Nanobody variants against a bacterial monooxygenase

Target, a bacterial monooxygenase: MNNHLFIIARIFPKTEFFAQAKQAILSIVPNTLEEEGCLQFAVHEDGKCLFLYEEWRSQEDLEKHYTMPYIAPIFEAYKEWLKEPVEINKLERLV

Starting nanobody, numbered sequentially along the chain: QWQLVESGGGLVQAGGSLRLSCTASGFILSRFTAGWYRQTAGNEREWVALIRTSGRTEYADSVKGRFTISRDNAKNTVYLQMNSLKPEDTAVYYCTALRIDWSLKRLLLYWGQGTPVTVSS

The predicted pose of the binder on its target:
Amino acid sequence: MNNHLFIIARIFPKTEFFAQAKQAILSIVPNTLEEEGCLQFAVHEDGKCLFLYEEWRSQEDLEKHYTMPYIAPIFEAYKEWLKEPVEINKLERLV
Amino acid sequence: QWQLVESGGGLVQAGGSLRLSCTASGFILSRFTAGWYRQTAGNEREWVALIRTSGRTEYADSVKGRFTISRDNAKNTVYLQMNSLKPEDTAVYYCTALRIDWSLKRLLLYWGQGTPVTVSS
């Protein structure tokens, strides 16, 4: 059927940078949803981490997303803002 | 330390050709998606070309038919052959390598420092 890629990304900012890390992700959601290969991009938080549930047409499309010019400033800021590097989990959809 | 080093940039007349090279050290480039981006002063980097781990290539519309990306795995190097160059191709060209490592749950993304290309009329 479809070999869509499902991931959940966990972003773990330092406490003092949580609001900035959240705003940075929210700011790129419109551009991300317009990418041809992006089928779902949902941002959640639990007050400590941000969780991005994502569906992509293919891994190639996700790779292209990571090199988009609007992503580069976020990766640069995250060197200072994050407690840990972004964790990216590949998921298998069960239902 | 893991790095990408570009070379081959320079000054060339419109209609001419250049071949850019990008060599990886500290990692196996064939395990990564490799690509070329370019940047003019005061603008964001723009995508030019990619080559996937499968060998499949993709090009921006502005360079399609004129530029060719290729890889030499034995030399741990990716190339950009630029033909029929135009003044609007003037930019600093950056190499990139990207791999999603699912076992480490990490994105690995490297950029070179850039090689300038000037196309004169």

All structures and binding outcomes here are computed predictions, not measurements.

Step 1. Predicted affinity for the target after I100->T: reduced. In CDR3, I100 rests against the target's helical residues Q59, L62 and Y66. Threonine hydrogen-bonds to target Q59 and E63 and touches Y66 and I88, but leaves L62. The new polar bonds apparently do not repay the loss of a larger hydrophobic side chain. The starting design remains the incumbent.

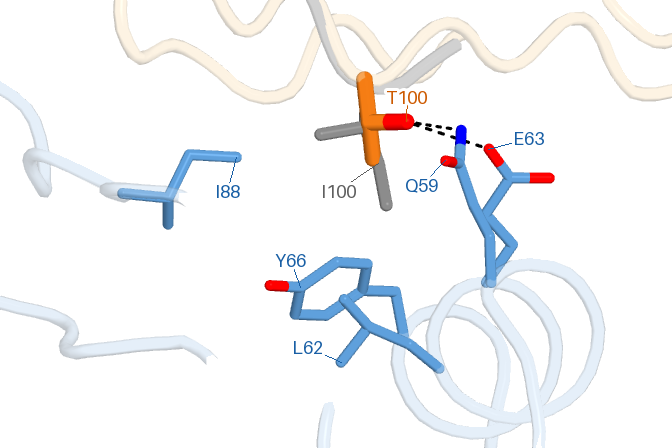
I100->T beside target Q59, L62, E63, Y66 and I88, with the old side chain gray, the new one orange and target residues blue. Here and below, any dashes link polar atoms that lie close in one sampled model; the text goes by what most predictions agree on, which may be fewer bonds.

Step 2. The binder with K105->L is expected to bind less avidly than the incumbent. Leucine keeps this CDR3 position against target E87 and N89 and preserves the backbone-to-backbone hydrogen bond with I88 on the same strand. It loses lysine's hydrogen bond to N89, which suggests that the polar tip contributes.

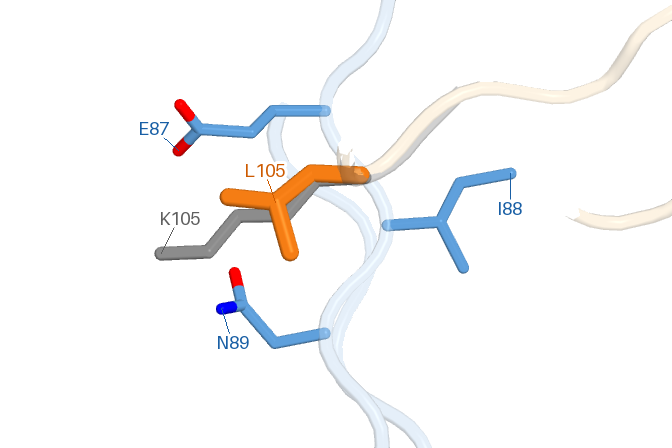
K105->L beside target E87, I88 and N89.

Step 3. L107->E with L109->M: probably a worse binder, by prediction. Both CDR3 leucines contact target F75, and L107 also meets Y66. Glutamate stays against both rings, while methionine shifts from F75 to target T67. Placing a carboxylate on an aromatic surface is a plausible cost, though the two changes are not separated.

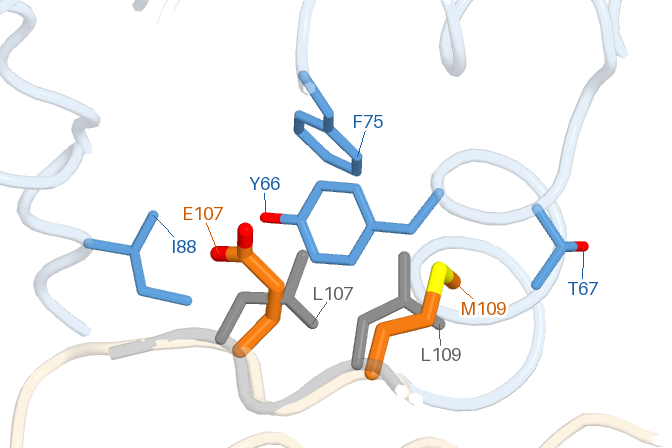
L107->E and L109->M near target Y66, T67, F75 and I88.

Step 4. The variant with R52->K and W102->E shows a large predicted affinity loss. In the incumbent, R52 of CDR2 forms salt bridges with target E60 and E63. W102 of CDR3 lies against target L5, I7, Q59, I88, N89 and K90, and hydrogen-bonds to Q59. The variant cannot be placed reliably on the target, so its contacts are unknown. Trading the broad indole for a small acid looks the harsher change, but that is an inference.

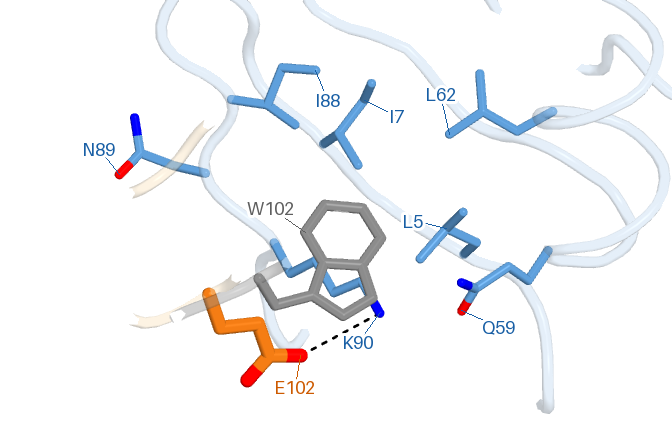
W102->E with target L5, I7, Q59, I88, N89 and K90.

Step 5. Predicted affinity after L107->K and L109->N: reduced. Lysine still lies along target Y66 and F75, whereas asparagine gives up F75 and finds no lasting partner. Variants with either charge at binder position 107 have now fared worse, consistent with a preference for hydrocarbon there, although each also alters position 109.

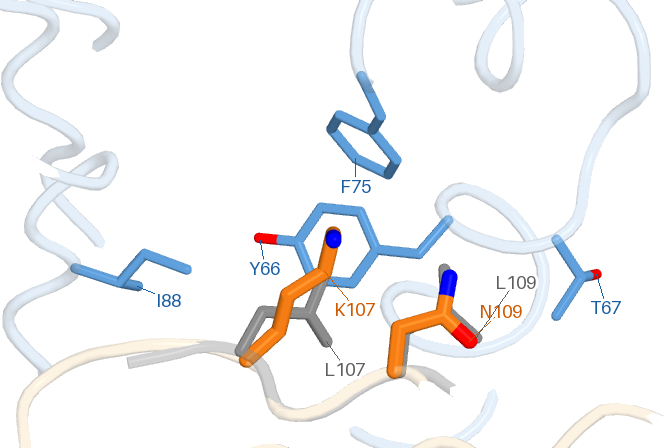
L107->K and L109->N near target Y66, T67, F75 and I88.

Step 6. The binder with R52->S and L98->V is predicted to bind more avidly than the incumbent. Serine still touches target E60 but loses arginine's salt bridges and its hydrogen bond to the E60 backbone. In CDR3, valine keeps target E63 and exchanges Y66 for T67. Elsewhere, binder L50 meets target K64, the I100 backbone hydrogen-bonds to target E63, and binder E58 approaches the like-charged target D61. Smaller side chains may let the helix sit better, though neither change can be credited alone. Both carry forward.

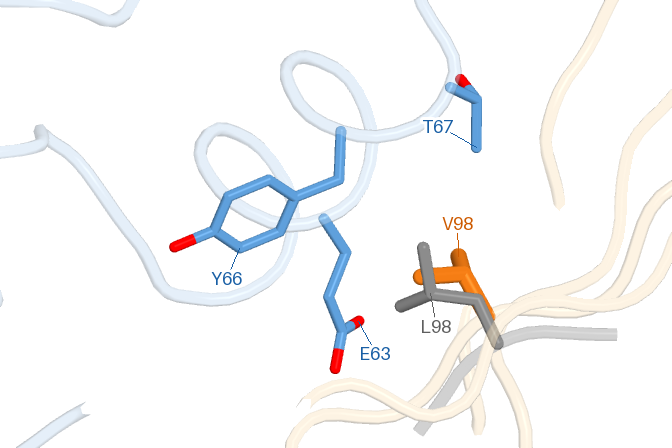
L98->V beside target E63, Y66 and T67.

Step 7. S52->Y with L108->Y: modelled as probably a better binder. Y52 rests on target E60 as serine did, perhaps covering more of it. Position 108 in CDR3 has no persistent target contact before or after. Binder V98 gains target Y66, and binder E58 is no longer near target D61, which may ease repulsion; the I100 backbone bond to target E63 disappears. Which change matters is unresolved, and both enter the incumbent.

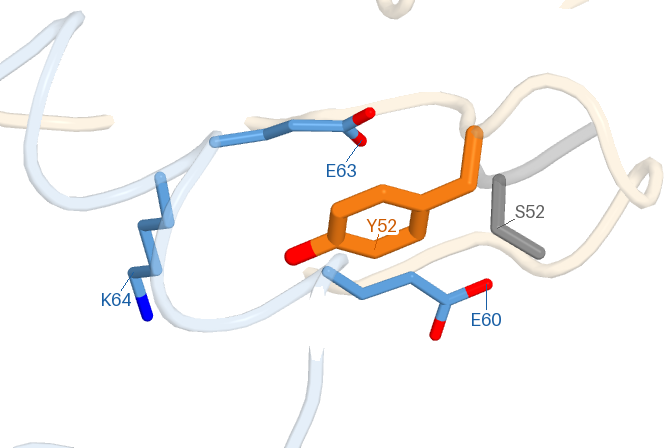
S52->Y beside target E60, E63 and K64.

Step 8. The variant with T33->E and S54->N shows a large predicted affinity loss. T33 in CDR1 hydrogen-bonds to target E63, and glutamate replaces that bond with a negative charge beside another. In CDR2, S54 hydrogen-bonds to target E60, which asparagine only grazes. Repulsion and lost bonds along this acidic helix could both contribute.

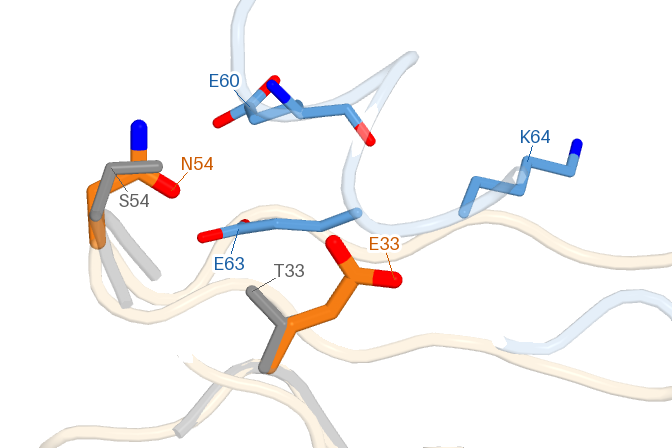
T33->E and S54->N near target E60, E63 and K64.

Step 9. Predicted affinity after L50->Y and V98->Y: sharply reduced. Position 50 in CDR2 moves from target K64 to a hydrogen bond with T67, while Y98 keeps target E63 and T67 but loses Y66. Binder T33 and S54 lose their hydrogen bonds to target E63 and E60, and framework W47 leaves target K64. The added bulk seems to disturb how the helix sits against the binder.

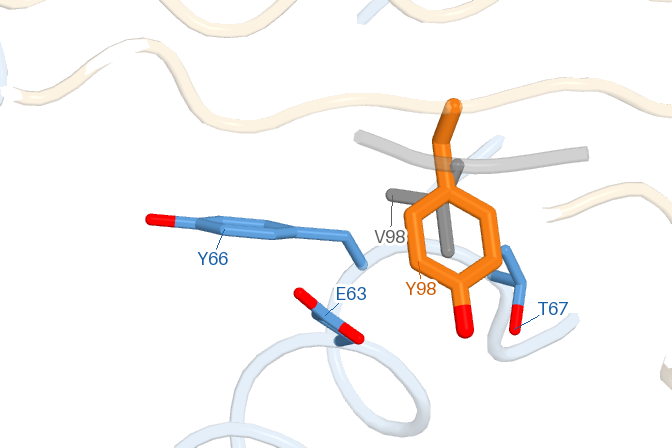
V98->Y beside target E63, Y66 and T67.

Step 10. The binder with R31->F and S103->R is expected to bind about as avidly as the incumbent. Neither position 31 in CDR1 nor 103 in CDR3 holds a stable target contact with either side chain, which probably explains the tolerance. Binder E58 picks up target K64 without evident benefit. The incumbent stays.

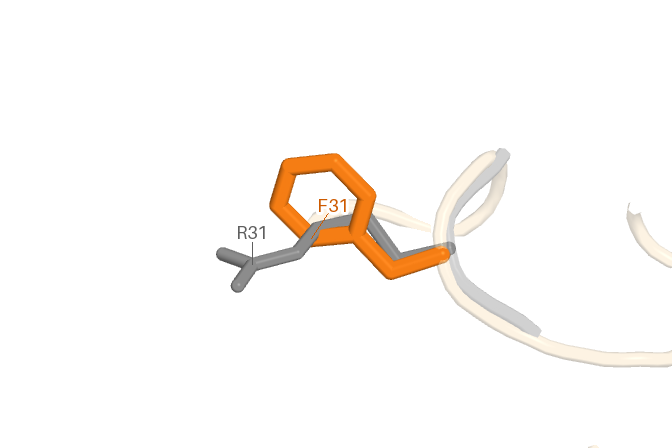
R31->F, with no target residue near enough to draw.

Step 11. R106->W with L109->T: probably a worse binder, as computed. R106 in CDR3 leans on the target's loop residue P85; tryptophan leaves it and only brushes I88. Threonine keeps target F75 but loses Y66. Framework Y37 also loses its hydrogen bonds and packing with target T67. Binder W47, L50 and E58 gain contacts with target M68, T67 and K64 respectively, apparently without making up the difference.

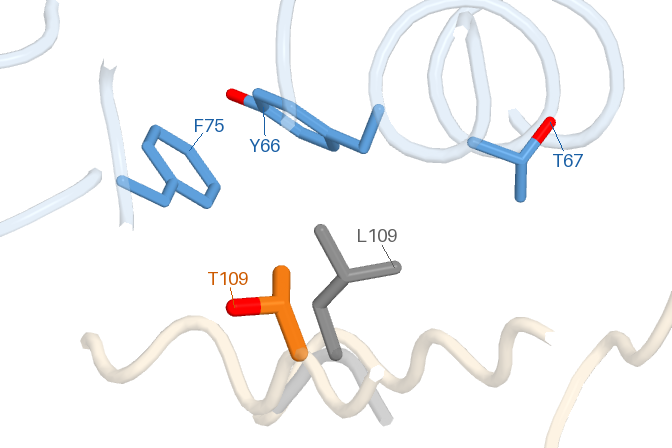
L109->T near target Y66, T67 and F75.

Step 12. The variant with W102->N shows a predicted affinity loss. Tryptophan spans target strand residues L5, I7 and I88 through K90, and hydrogen-bonds to helical Q59. Asparagine retains only K90. Binder V98 also slips from target Y66, and binder K105 no longer lies against target N89. This single change points to the large ring as an anchor, one that may also steady the rest of CDR3.

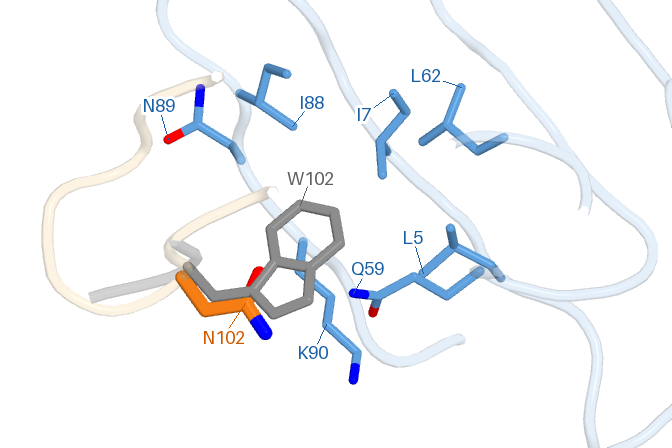
W102->N with target L5, I7, Q59, I88, N89 and K90.

Step 13. Predicted affinity after R56->Y and K105->I: reduced. R56 in CDR2 forms a salt bridge with target E60, which tyrosine scarcely reaches. Isoleucine lies against target E87, I88 and N89 but lacks both the backbone pairing with I88 and the hydrogen bond to N89. Either change could be responsible, and the second echoes K105->L in step 2.

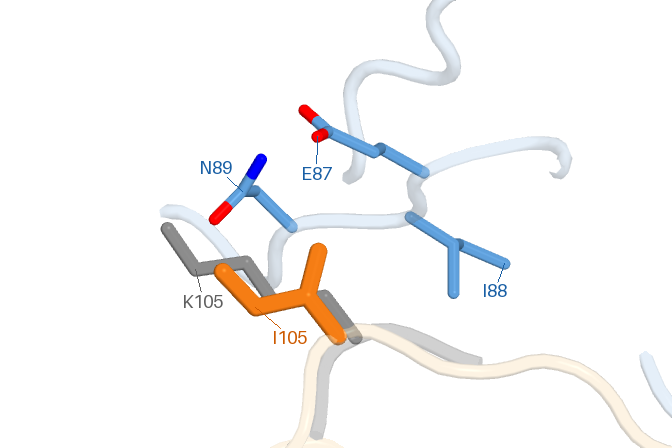
K105->I beside target E87, I88 and N89.

Step 14. The binder with T96->N and L109->A is predicted to bind about as avidly as the incumbent. In CDR3, asparagine keeps threonine's contact with target T67 and adds a hydrogen bond to its backbone. Alanine holds target F75 but loses Y66. As in step 11, binder Y37 lets go of target T67 while binder W47, L50 and E58 gain contacts, so that rearrangement need not be costly. Either leucine is dispensable at 109 or N96 compensates. Neither change is kept.

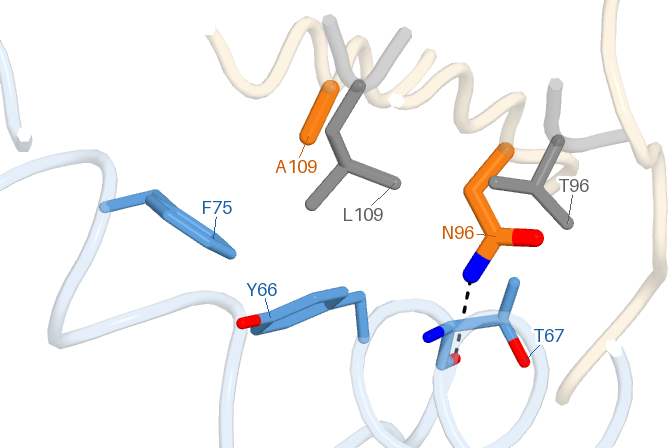
T96->N and L109->A near target Y66, T67 and F75.

Step 15. L50->Y alone: probably a neutral change for predicted binding. Tyrosine keeps target K64 and adds a hydrogen bond to T67, while binder W47 loses K64 and binder S54 loses its bond to target E60. The gain and losses may cancel. This suggests that the large drop in step 9 comes from V98->Y, alone or in combination with Y50. The incumbent keeps L50.

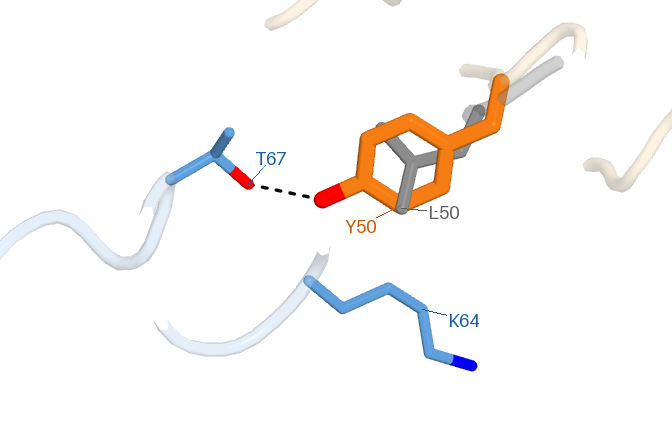
L50->Y beside target K64 and T67.

Step 16. The variant with L107->I shows a predicted affinity gain. Isoleucine preserves leucine's contacts with target Y66 and F75 and also reaches I88. The two side chains are alike in size and hydrophobicity, so the benefit probably comes from shape, with branching nearer the backbone suiting the space between the rings and the strand. I107 joins the incumbent.

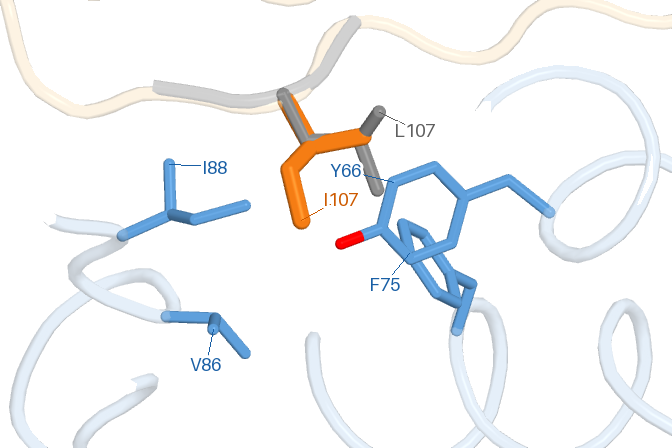
L107->I among target Y66, F75, V86 and I88.

Step 17. Predicted affinity after W102->R and R106->W: sharply reduced. R102 keeps no stable hold on the surface that tryptophan covered, whereas W106 retains the contact with target P85. Binder I100 also loses target I88, and binder K105 loses its hydrogen bond to target N89. Given step 12, the vacated tryptophan site is the likelier cause, although R106->W may add to it.

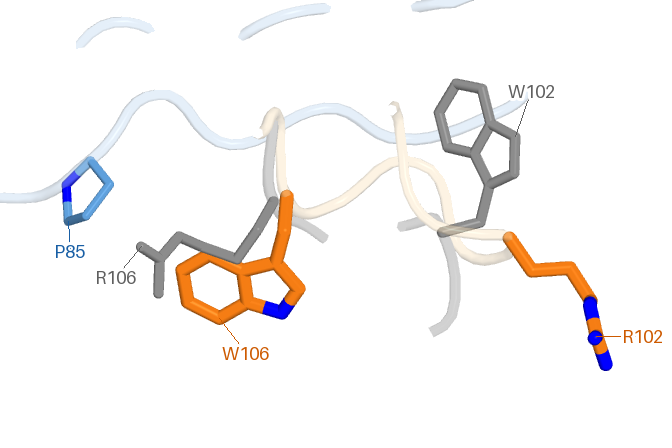
W102->R and R106->W with target P85, the old binder superposed on the new pose.

Step 18. The binder with W102->L and K105->S is expected to bind less avidly than the incumbent. Leucine reaches only target K90, suggesting that hydrophobicity alone does not replace the indole. Serine keeps hydrogen bonds with target I88 and N89 but loses lysine's packing along the strand and the salt bridge it makes with target E87 in the incumbent. Binder Y37 also leaves target M68 and P69. The loss cannot be divided between the two changes.

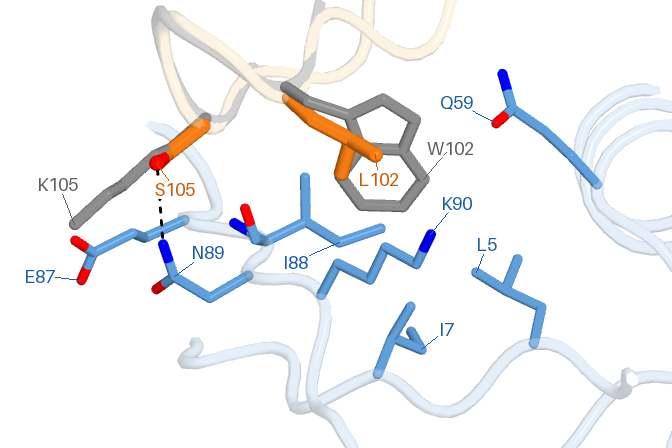
W102->L and K105->S with target L5, I7, Q59 and E87 through K90.

The best design overall is the incumbent from step 16. It differs from the start by R52->Y, L98->V, L107->I and L108->Y, and is predicted to bind far better, with a confidently modelled interface.

Final sequence: QWQLVESGGGLVQAGGSLRLSCTASGFILSRFTAGWYRQTAGNEREWVALIYTSGRTEYADSVKGRFTISRDNAKNTVYLQMNSLKPEDTAVYYCTAVRIDWSLKRIYLYWGQGTPVTVSS

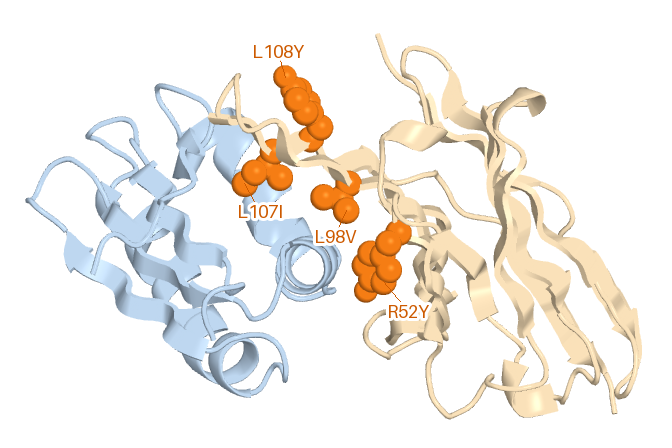
The final complex, with the target pale blue, the binder pale orange and side chains that differ from the start as orange spheres.

The predictions favor a CDR3 that lays hydrophobic side chains where the target's helices meet its strands. Binder W102 supplies a broad ring and a hydrogen bond to target Q59, and every variant without it fares worse. I100 suits the surface around target L62 and Y66, and I107 links target Y66, F75 and I88. Binder K105 pairs its backbone with target I88 and offers a polar, charged tip to E87 and N89, while binder R106 rests on target P85.

Along the target's acidic helix, the favored design has hydrogen-bond donors and a positive charge: binder T33 for target E63, and binder S54 and R56 for target E60. More salt bridges are not automatically better, since it carries tyrosine in place of arginine at 52, together with a compact valine at 98. Framework Y37 and W47 extend the interface to target T67 through P69 and to K64. Binder positions 31 and 103 appear permissive, 50 accepts tyrosine, and 109 accepts alanine alongside N96.

The predictions argue against replacing binder W102, or placing threonine at 100 or an aliphatic residue at 105. On the less direct evidence of paired changes, they also disfavor an acid at 33, a bulky ring at 98 or 106, and a charge at 107.